Designing a minibinder against an Acidimicrobiia ferritin-like domain

The site on this ferritin-like domain-containing protein from Acidimicrobiia is a broad, largely hydrophobic surface of helices, interrupted by charged and polar groups. A binder has to cover the greasy patches without crowding them or leaving polar groups buried and unpaired. The starting design is a 76-residue minibinder. All structures and binding outcomes here are model predictions, and experiments might show something different.

Target sequence: MATDRAFVVAVLQAAYSGELAAAHAYRGHWRSLWRSRRADARAEIRRIEAEEWHHRRMVGEILAELGHGPQRWREALMWSIGRFFGGLCFVGGWFGPVYAAGRLEAANVGQYEQAAHHAARAGLGRYVPQLEEMVATEARHERYFGSLIVHHPLLPVAARVLGWRPPPAA

Starting binder: MRRRDDDGDDDDDLLFFLLFFIFIKLYEKLQDWMLYIYYFSYVKKHDDDDDDDSDDDIRYAIRSFIEYLRYQRRRR

Folding the sequences together gives this model.
């Protein structure tokens, strides 16, 4: 119970700062596509950025209700990493940023699933619906990015080397 | 390495995929490391304040963290 609560707090603090990195990375990602023929992808990634800011706000509220807040040093680090990845999108071509986004969304799905699992065990079941909604949203993001590269020639190599295989469209 | 003149040029994707591979792996390691440091420091701090059960709490924390890493590996 108390250890499960500590796990939830630790994971949500990681998620809060991770959403900051993700939001800035996605901002750079859709901005790097401003001249692209893929206007639909640019618009959707901009929407995904907004959803990451929303998740960050929700996680912050849960942490505050639990009597905790963000770790300031992690916030500074994740801000820097997010801006770095965002900038990398300008020189990363099409496949790299899209594959990276999908793989990192898969990790986010697992992160919120584990947070929900431990919250239920910690007597924090009132947060489980919100955490499961975040799971569903991040899974939708993962499927979206997978759909952009499903036929890309580099996908078989990336899946073998990095391990993430996009989920089937459904 | 060729310079790109427009977005979406697939000829450069391999080089930049390798670059993203390195940074993805480093980022995931950093995230796991930060979670480990904070979680065990937090558990240790609160356990030391209250009782004699610190070994059991630490063992449960280790198991929980290993389970988390196993689950994340399946997702990655």

Each mutant is built on the current lead, initially the starting design, and compared with it. Swaps always refer to the binder.

1. D13H+I24M. Binder Asp13, in a loop, hydrogen-bonds to target His152 and the Trp94 backbone, while Ile24, in helix 2, packs against target Ala100 and Arg103. This variant is predicted to bind about as well as the current lead, and is set aside. His13 trades the hydrogen bonds for contact with target Gly93, and Met24 keeps the isoleucine's partners. The loop's hydrogen bonds therefore seem dispensable here.

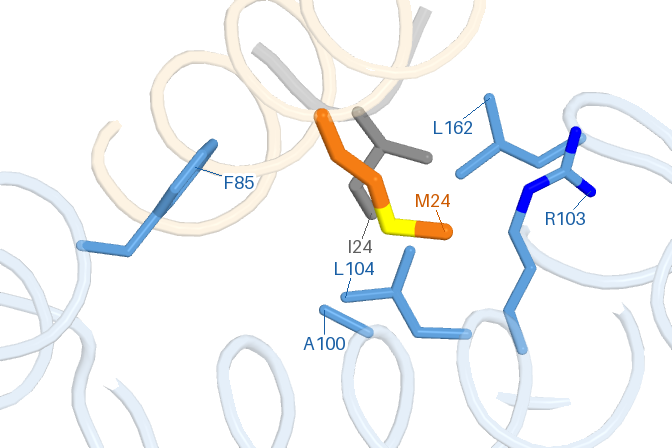
I24M near target Ala100 and Arg103, with the old side chain gray, the new one orange and target residues blue. Here and below, any dashes link polar atoms that lie close in one sampled model; the discussion ignores those that don't recur across predictions.

2. M34F+R75T. Binder Met34, in helix 2, rests on target Trp73 and Arg74, and Arg75, in helix 3, on target Val109. Predicted affinity shows no real departure from the current lead, which stays. Phe34 additionally reaches target Leu77, Thr75 has no lasting contact, and binder Tyr68 gains a hydrogen bond to target Gln111. Gains and losses may cancel.

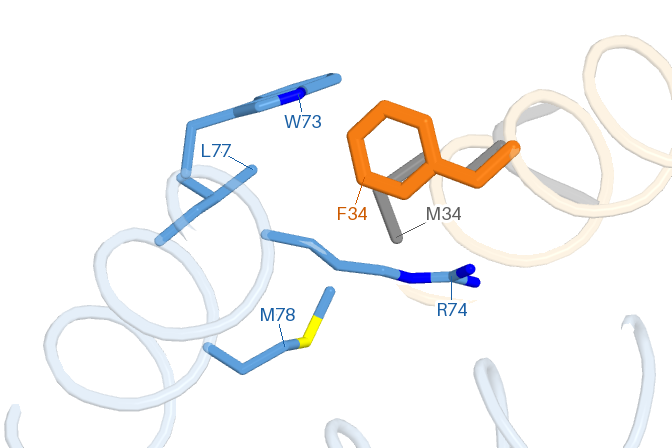
M34F beside target Trp73, Arg74, Leu77 and Met78.

3. F16I. Binder Phe16, in helix 2, lies against target Val91 and Gly92. With this swap, predicted affinity rises, and the mutant becomes the current lead. Ile16 keeps the Gly92 contact, while binder Asp12 forms hydrogen bonds to the backbone of target Trp94 and Phe95. The smaller side chain probably lets the neighboring loop settle against the target.

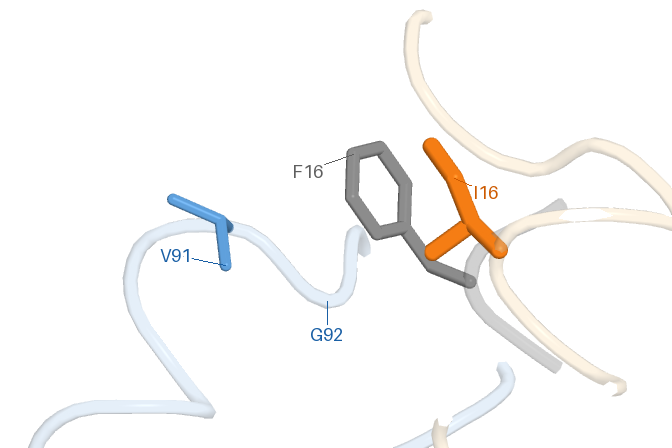
F16I next to target Val91 and Gly92.

4. E28D+R76H. Binder Glu28, in helix 2, forms a salt bridge with target Arg103, and the terminal Arg76 grazes target Arg103, Gly163 and Trp164. The pair is a predicted loss for binding and is dropped. Asp28 keeps the bridge and His76 remains peripheral, but binder Tyr27 leaves target Leu104 and binder Gln72 loses its bond to the target Gln111 backbone. The shorter acid may shift the helices, although neither swap is isolated.

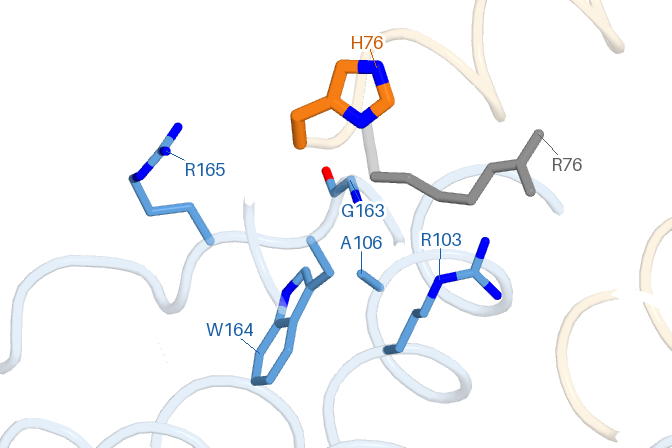
R76H near target Arg103, Gly163, Trp164 and Arg165.

5. F23S+M34Q+S64A. Binder Phe23, in helix 2, packs against target Phe84, Phe85 and Leu88, and Met34 against target Trp73 and Arg74. Ser64, in helix 3, brushes target Phe7 and His118. These swaps compromise predicted affinity and are not kept. The mutant cannot be placed reliably on the target, so its contacts are unknown. Turning two hydrophobic contact residues polar is a plausible cause.

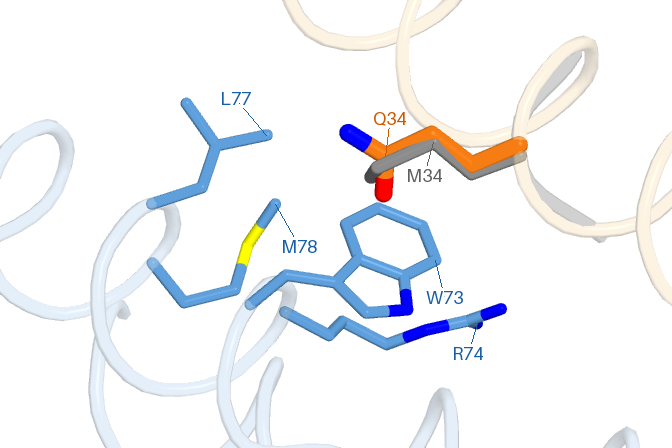
M34Q with target Trp73, Arg74, Leu77 and Met78.

6. D13I+Q72R. In the current lead, binder Asp13 has no stable partner, while Gln72, in helix 3, hydrogen-bonds to the backbone of target Ala107 and Gln111. Predicted binding is sharply down, so the lead stays. The modelled arrangement is too uncertain to read. Arginine may fit poorly where a compact amide meets the backbone, but a hydrophobic isoleucine in the acidic loop could also be responsible.

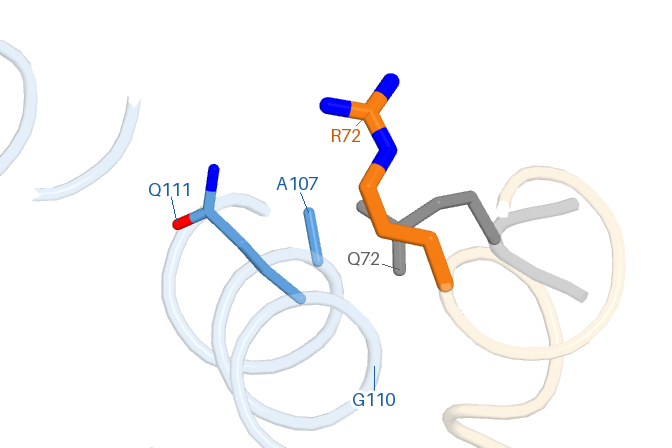
Q72R near target Ala107, Gly110 and Gln111.

7. R4S+F17Y+V43A. Binder Phe17, in helix 2, sits among target Phe95, Ala158 and Leu162, whereas Arg4 and Val43 make no consistent contact. This variant is predicted to be a much weaker binder and is discarded. No dependable binding geometry emerges. Burying a tyrosine hydroxyl in a nonpolar pocket is a likely cost, though the other swaps could affect the binder's fold.

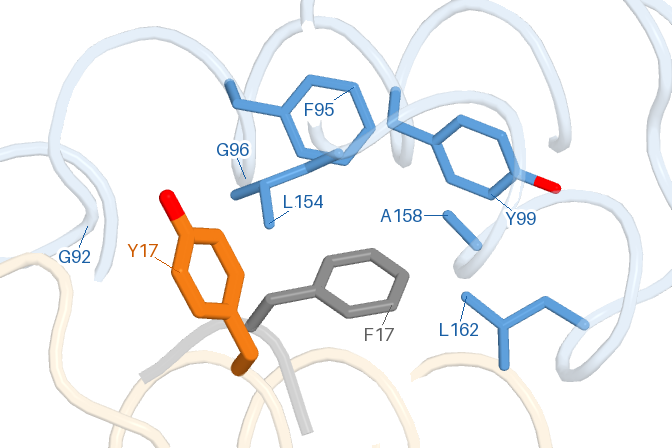
F17Y among target Phe95, Tyr99, Ala158 and Leu162.

8. I24F+L30K. Binder Ile24 touches target Ala100, and Leu30, also in helix 2, skims target Leu77 and Ile81. Predicted affinity declines from the current lead, which is retained. Phe24 spreads over target Phe85, Ala100, Arg103 and Leu104, but binder Phe21 leaves target Val161 and binder Phe23 leaves target Leu88. The ring may displace its neighbors, and Lys30 puts a charge beside the hydrophobic target Leu77.

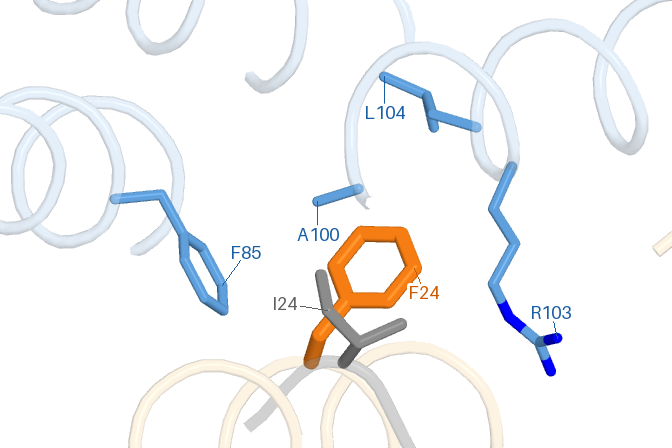
I24F among target Phe85, Ala100, Arg103 and Leu104.

9. R75S+R76F. Binder Arg75 contacts target Val109 and forms a salt bridge with target Glu142, while Arg76 only skirts the surface. With both replaced, predicted affinity holds steady and the lead is unchanged. Ser75 gives up the arginine's contacts, and Phe76 settles on target Ala106, Gly163 and Trp164. New packing may offset the lost bridge, or this end may contribute little.

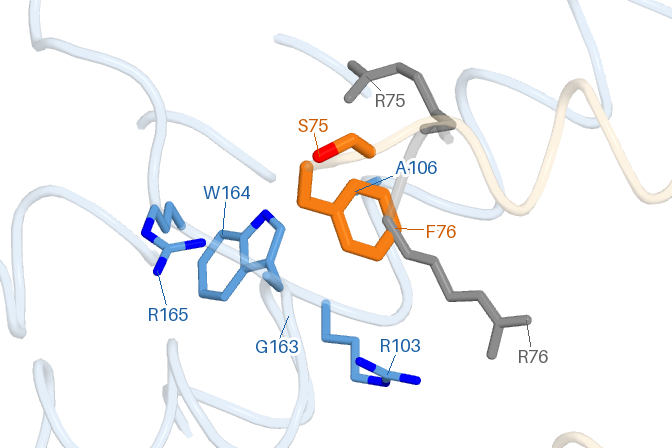
R75S+R76F near target Ala106, Gly163 and Trp164, with the old binder laid onto the new pose.

10. F20M+E67D+Y71N. Binder Phe20, in helix 2, covers target Leu88, Gly92, Gly96, Pro97 and Ala100. In helix 3, Glu67 has no steady partner, and Tyr71 lies along target Gly110, Glu113 and Gln114, hydrogen-bonding to Glu113. The combination is a large predicted gain for binding and becomes the current lead. Met20 retains Gly96 and Pro97, Asp67 stays unengaged, and Asn71 hardly reaches the target. The reduced contacts do not explain the gain. Removing bulky rings may ease the fit, but no single swap can be credited.

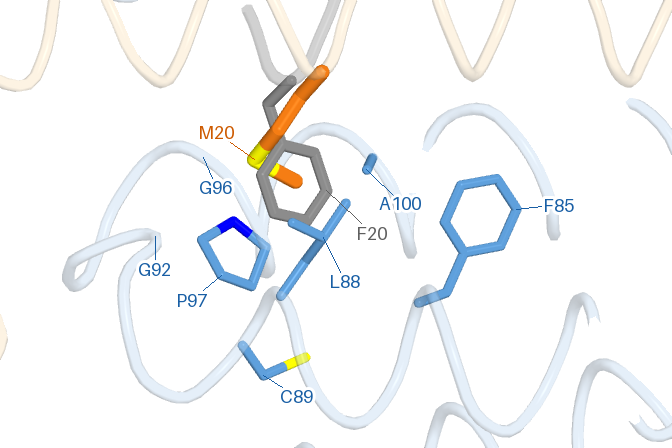
F20M near target Leu88, Gly92, Gly96 and Pro97.

11. I16W+K25E+Y42N. Along binder helix 2, Ile16 lightly touches target Val91 and Gly92, and Lys25 sits near the like-charged target Arg103. Tyr42 packs on target Ala6, Val9 and Ala10 and hydrogen-bonds to target Gln13. These swaps severely compromise predicted affinity and are rejected. Trp16 makes broad contact around target Gly92 and Glu25 pairs with Arg103, but Asn42 loses nearly all the tyrosine's contacts and binder Phe17 leaves target Phe95. Losing Tyr42, crowding at position 16, or both may outweigh the new salt bridge.

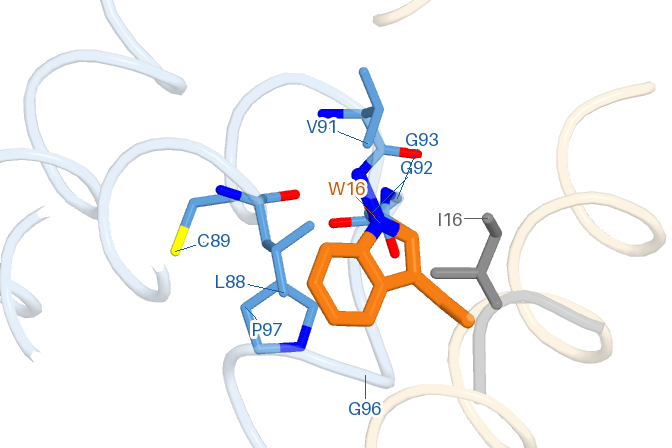
I16W near target Leu88, Val91, Gly92 and Pro97.

12. D5N. Binder Asp5, in helix 1, has no persistent target contact. Predicted binding is essentially flat, and the swap is not carried forward. Asn5 is equally detached, so this charge probably matters little to the interface.

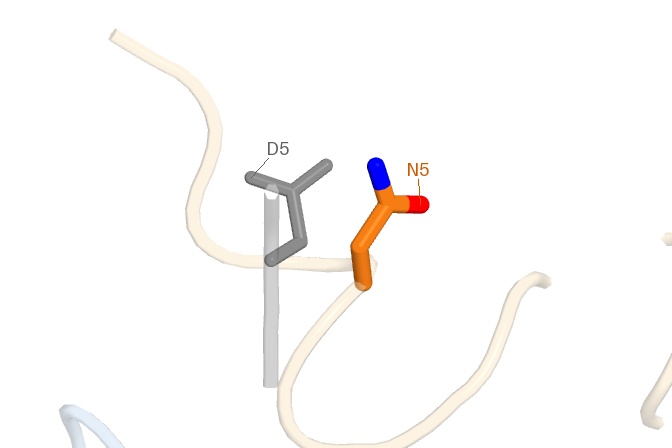
D5N, with no target residue close enough to be drawn.

13. F21G+I24Q. In helix 2, binder Phe21 packs against target Leu162, and Ile24 against target Ala100 and Leu104. This variant is predicted to be a stronger binder and becomes the current lead. Gly21 has little contact, while Gln24 hydrogen-bonds to the Ala100 backbone and lies against target Arg103. Binder Met20 gains target Leu88, and binder Gln31 bonds to the target Ala14 backbone. Less bulk and a well-placed amide may together seat the helix better.

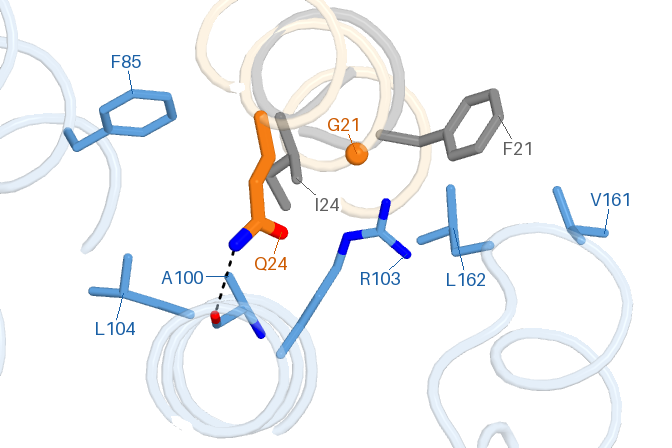
F21G+I24Q near target Ala100, Arg103, Val161 and Leu162.

14. D6E+E28F+Y39F. Binder Asp6, in helix 1, grazes target Arg35, and Glu28 pairs with target Arg103. Tyr39, in helix 2, packs on target Thr3, Ala6 and Phe7. Predicted affinity stays about level with the current lead, which remains in place. Glu6 is unengaged, Phe28 packs on target Arg103, Leu104 and Ala107, and Phe39 adds target Ala10. Hydrophobic packing apparently can stand in for the salt bridge.

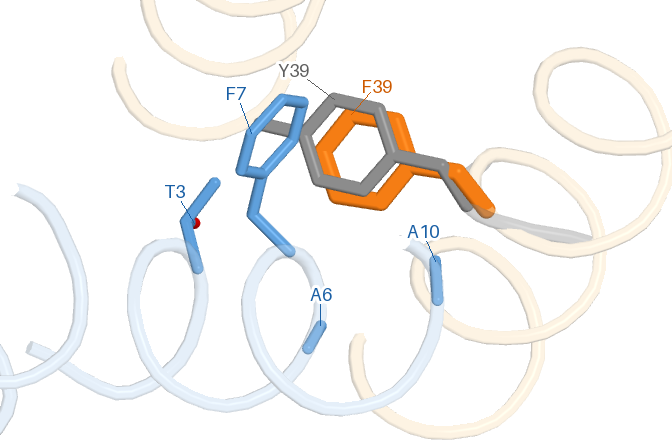
Y39F beside target Thr3, Ala6, Phe7 and Ala10.

15. Y38Q+Y39F. Binder Tyr38, in helix 2, packs on target Gln71 and Trp73 and hydrogen-bonds to the latter, while Tyr39 covers target Thr3, Ala6 and Phe7. With these swaps, predicted affinity falls, and the mutant is dropped. Gln38 bonds to target Gln13 and Arg74, but Phe39 keeps only Phe7, and binder Tyr42 slips off target Val9 and Ala10. Since Y39F is tolerated in the previous mutant, losing the ring at position 38 is the likelier cause.

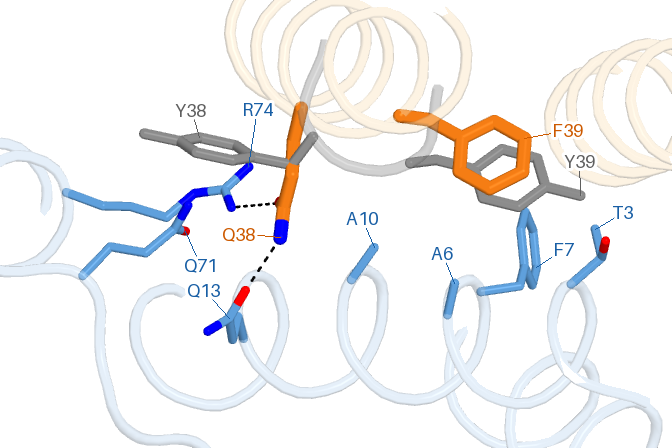
Y38Q+Y39F near target Phe7, Ala10, Gln13, Gln71 and Arg74.

The best design overall is mutant 13, which carries F16I+F20M+F21G+I24Q+E67D+Y71N. It is predicted to bind far better than the start, and its interface is modelled with confidence.

Final binder: MRRRDDDGDDDDDLLIFLLMGIFQKLYEKLQDWMLYIYYFSYVKKHDDDDDDDSDDDIRYAIRSFIDYLRNQRRRR

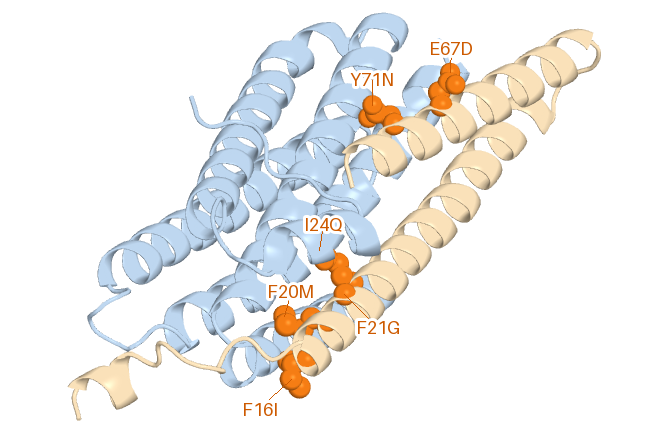
The final complex, with the target pale blue, the binder pale orange and side chains that differ from the start shown as orange spheres.

The predictions favor an interface carried mainly by binder helix 2. It keeps phenylalanines at 17 and 23 against the target's Phe95 and Phe84/Phe85 patches, a hydrophobic side chain at 34 by target Trp73, and tyrosines at 38 and 42. Near target Gly92, Gly96 and Ala100, the favored design is less bulky, with Ile16, Met20, Gly21 and Gln24, although only F16I is tested alone. Binder Asp12, Gln24, Gln31 and Gln72 supply hydrogen bonds to the target backbone, and helix 3 does well with a small polar residue at 71. The salt bridges from positions 28 and 75 appear replaceable. On the evidence of combined swaps, the predictions disfavor large rings at 16 and 24, polar replacements at 17, 23 and 34, and loss of the ring at 38 or 42, even when the change brings new contacts.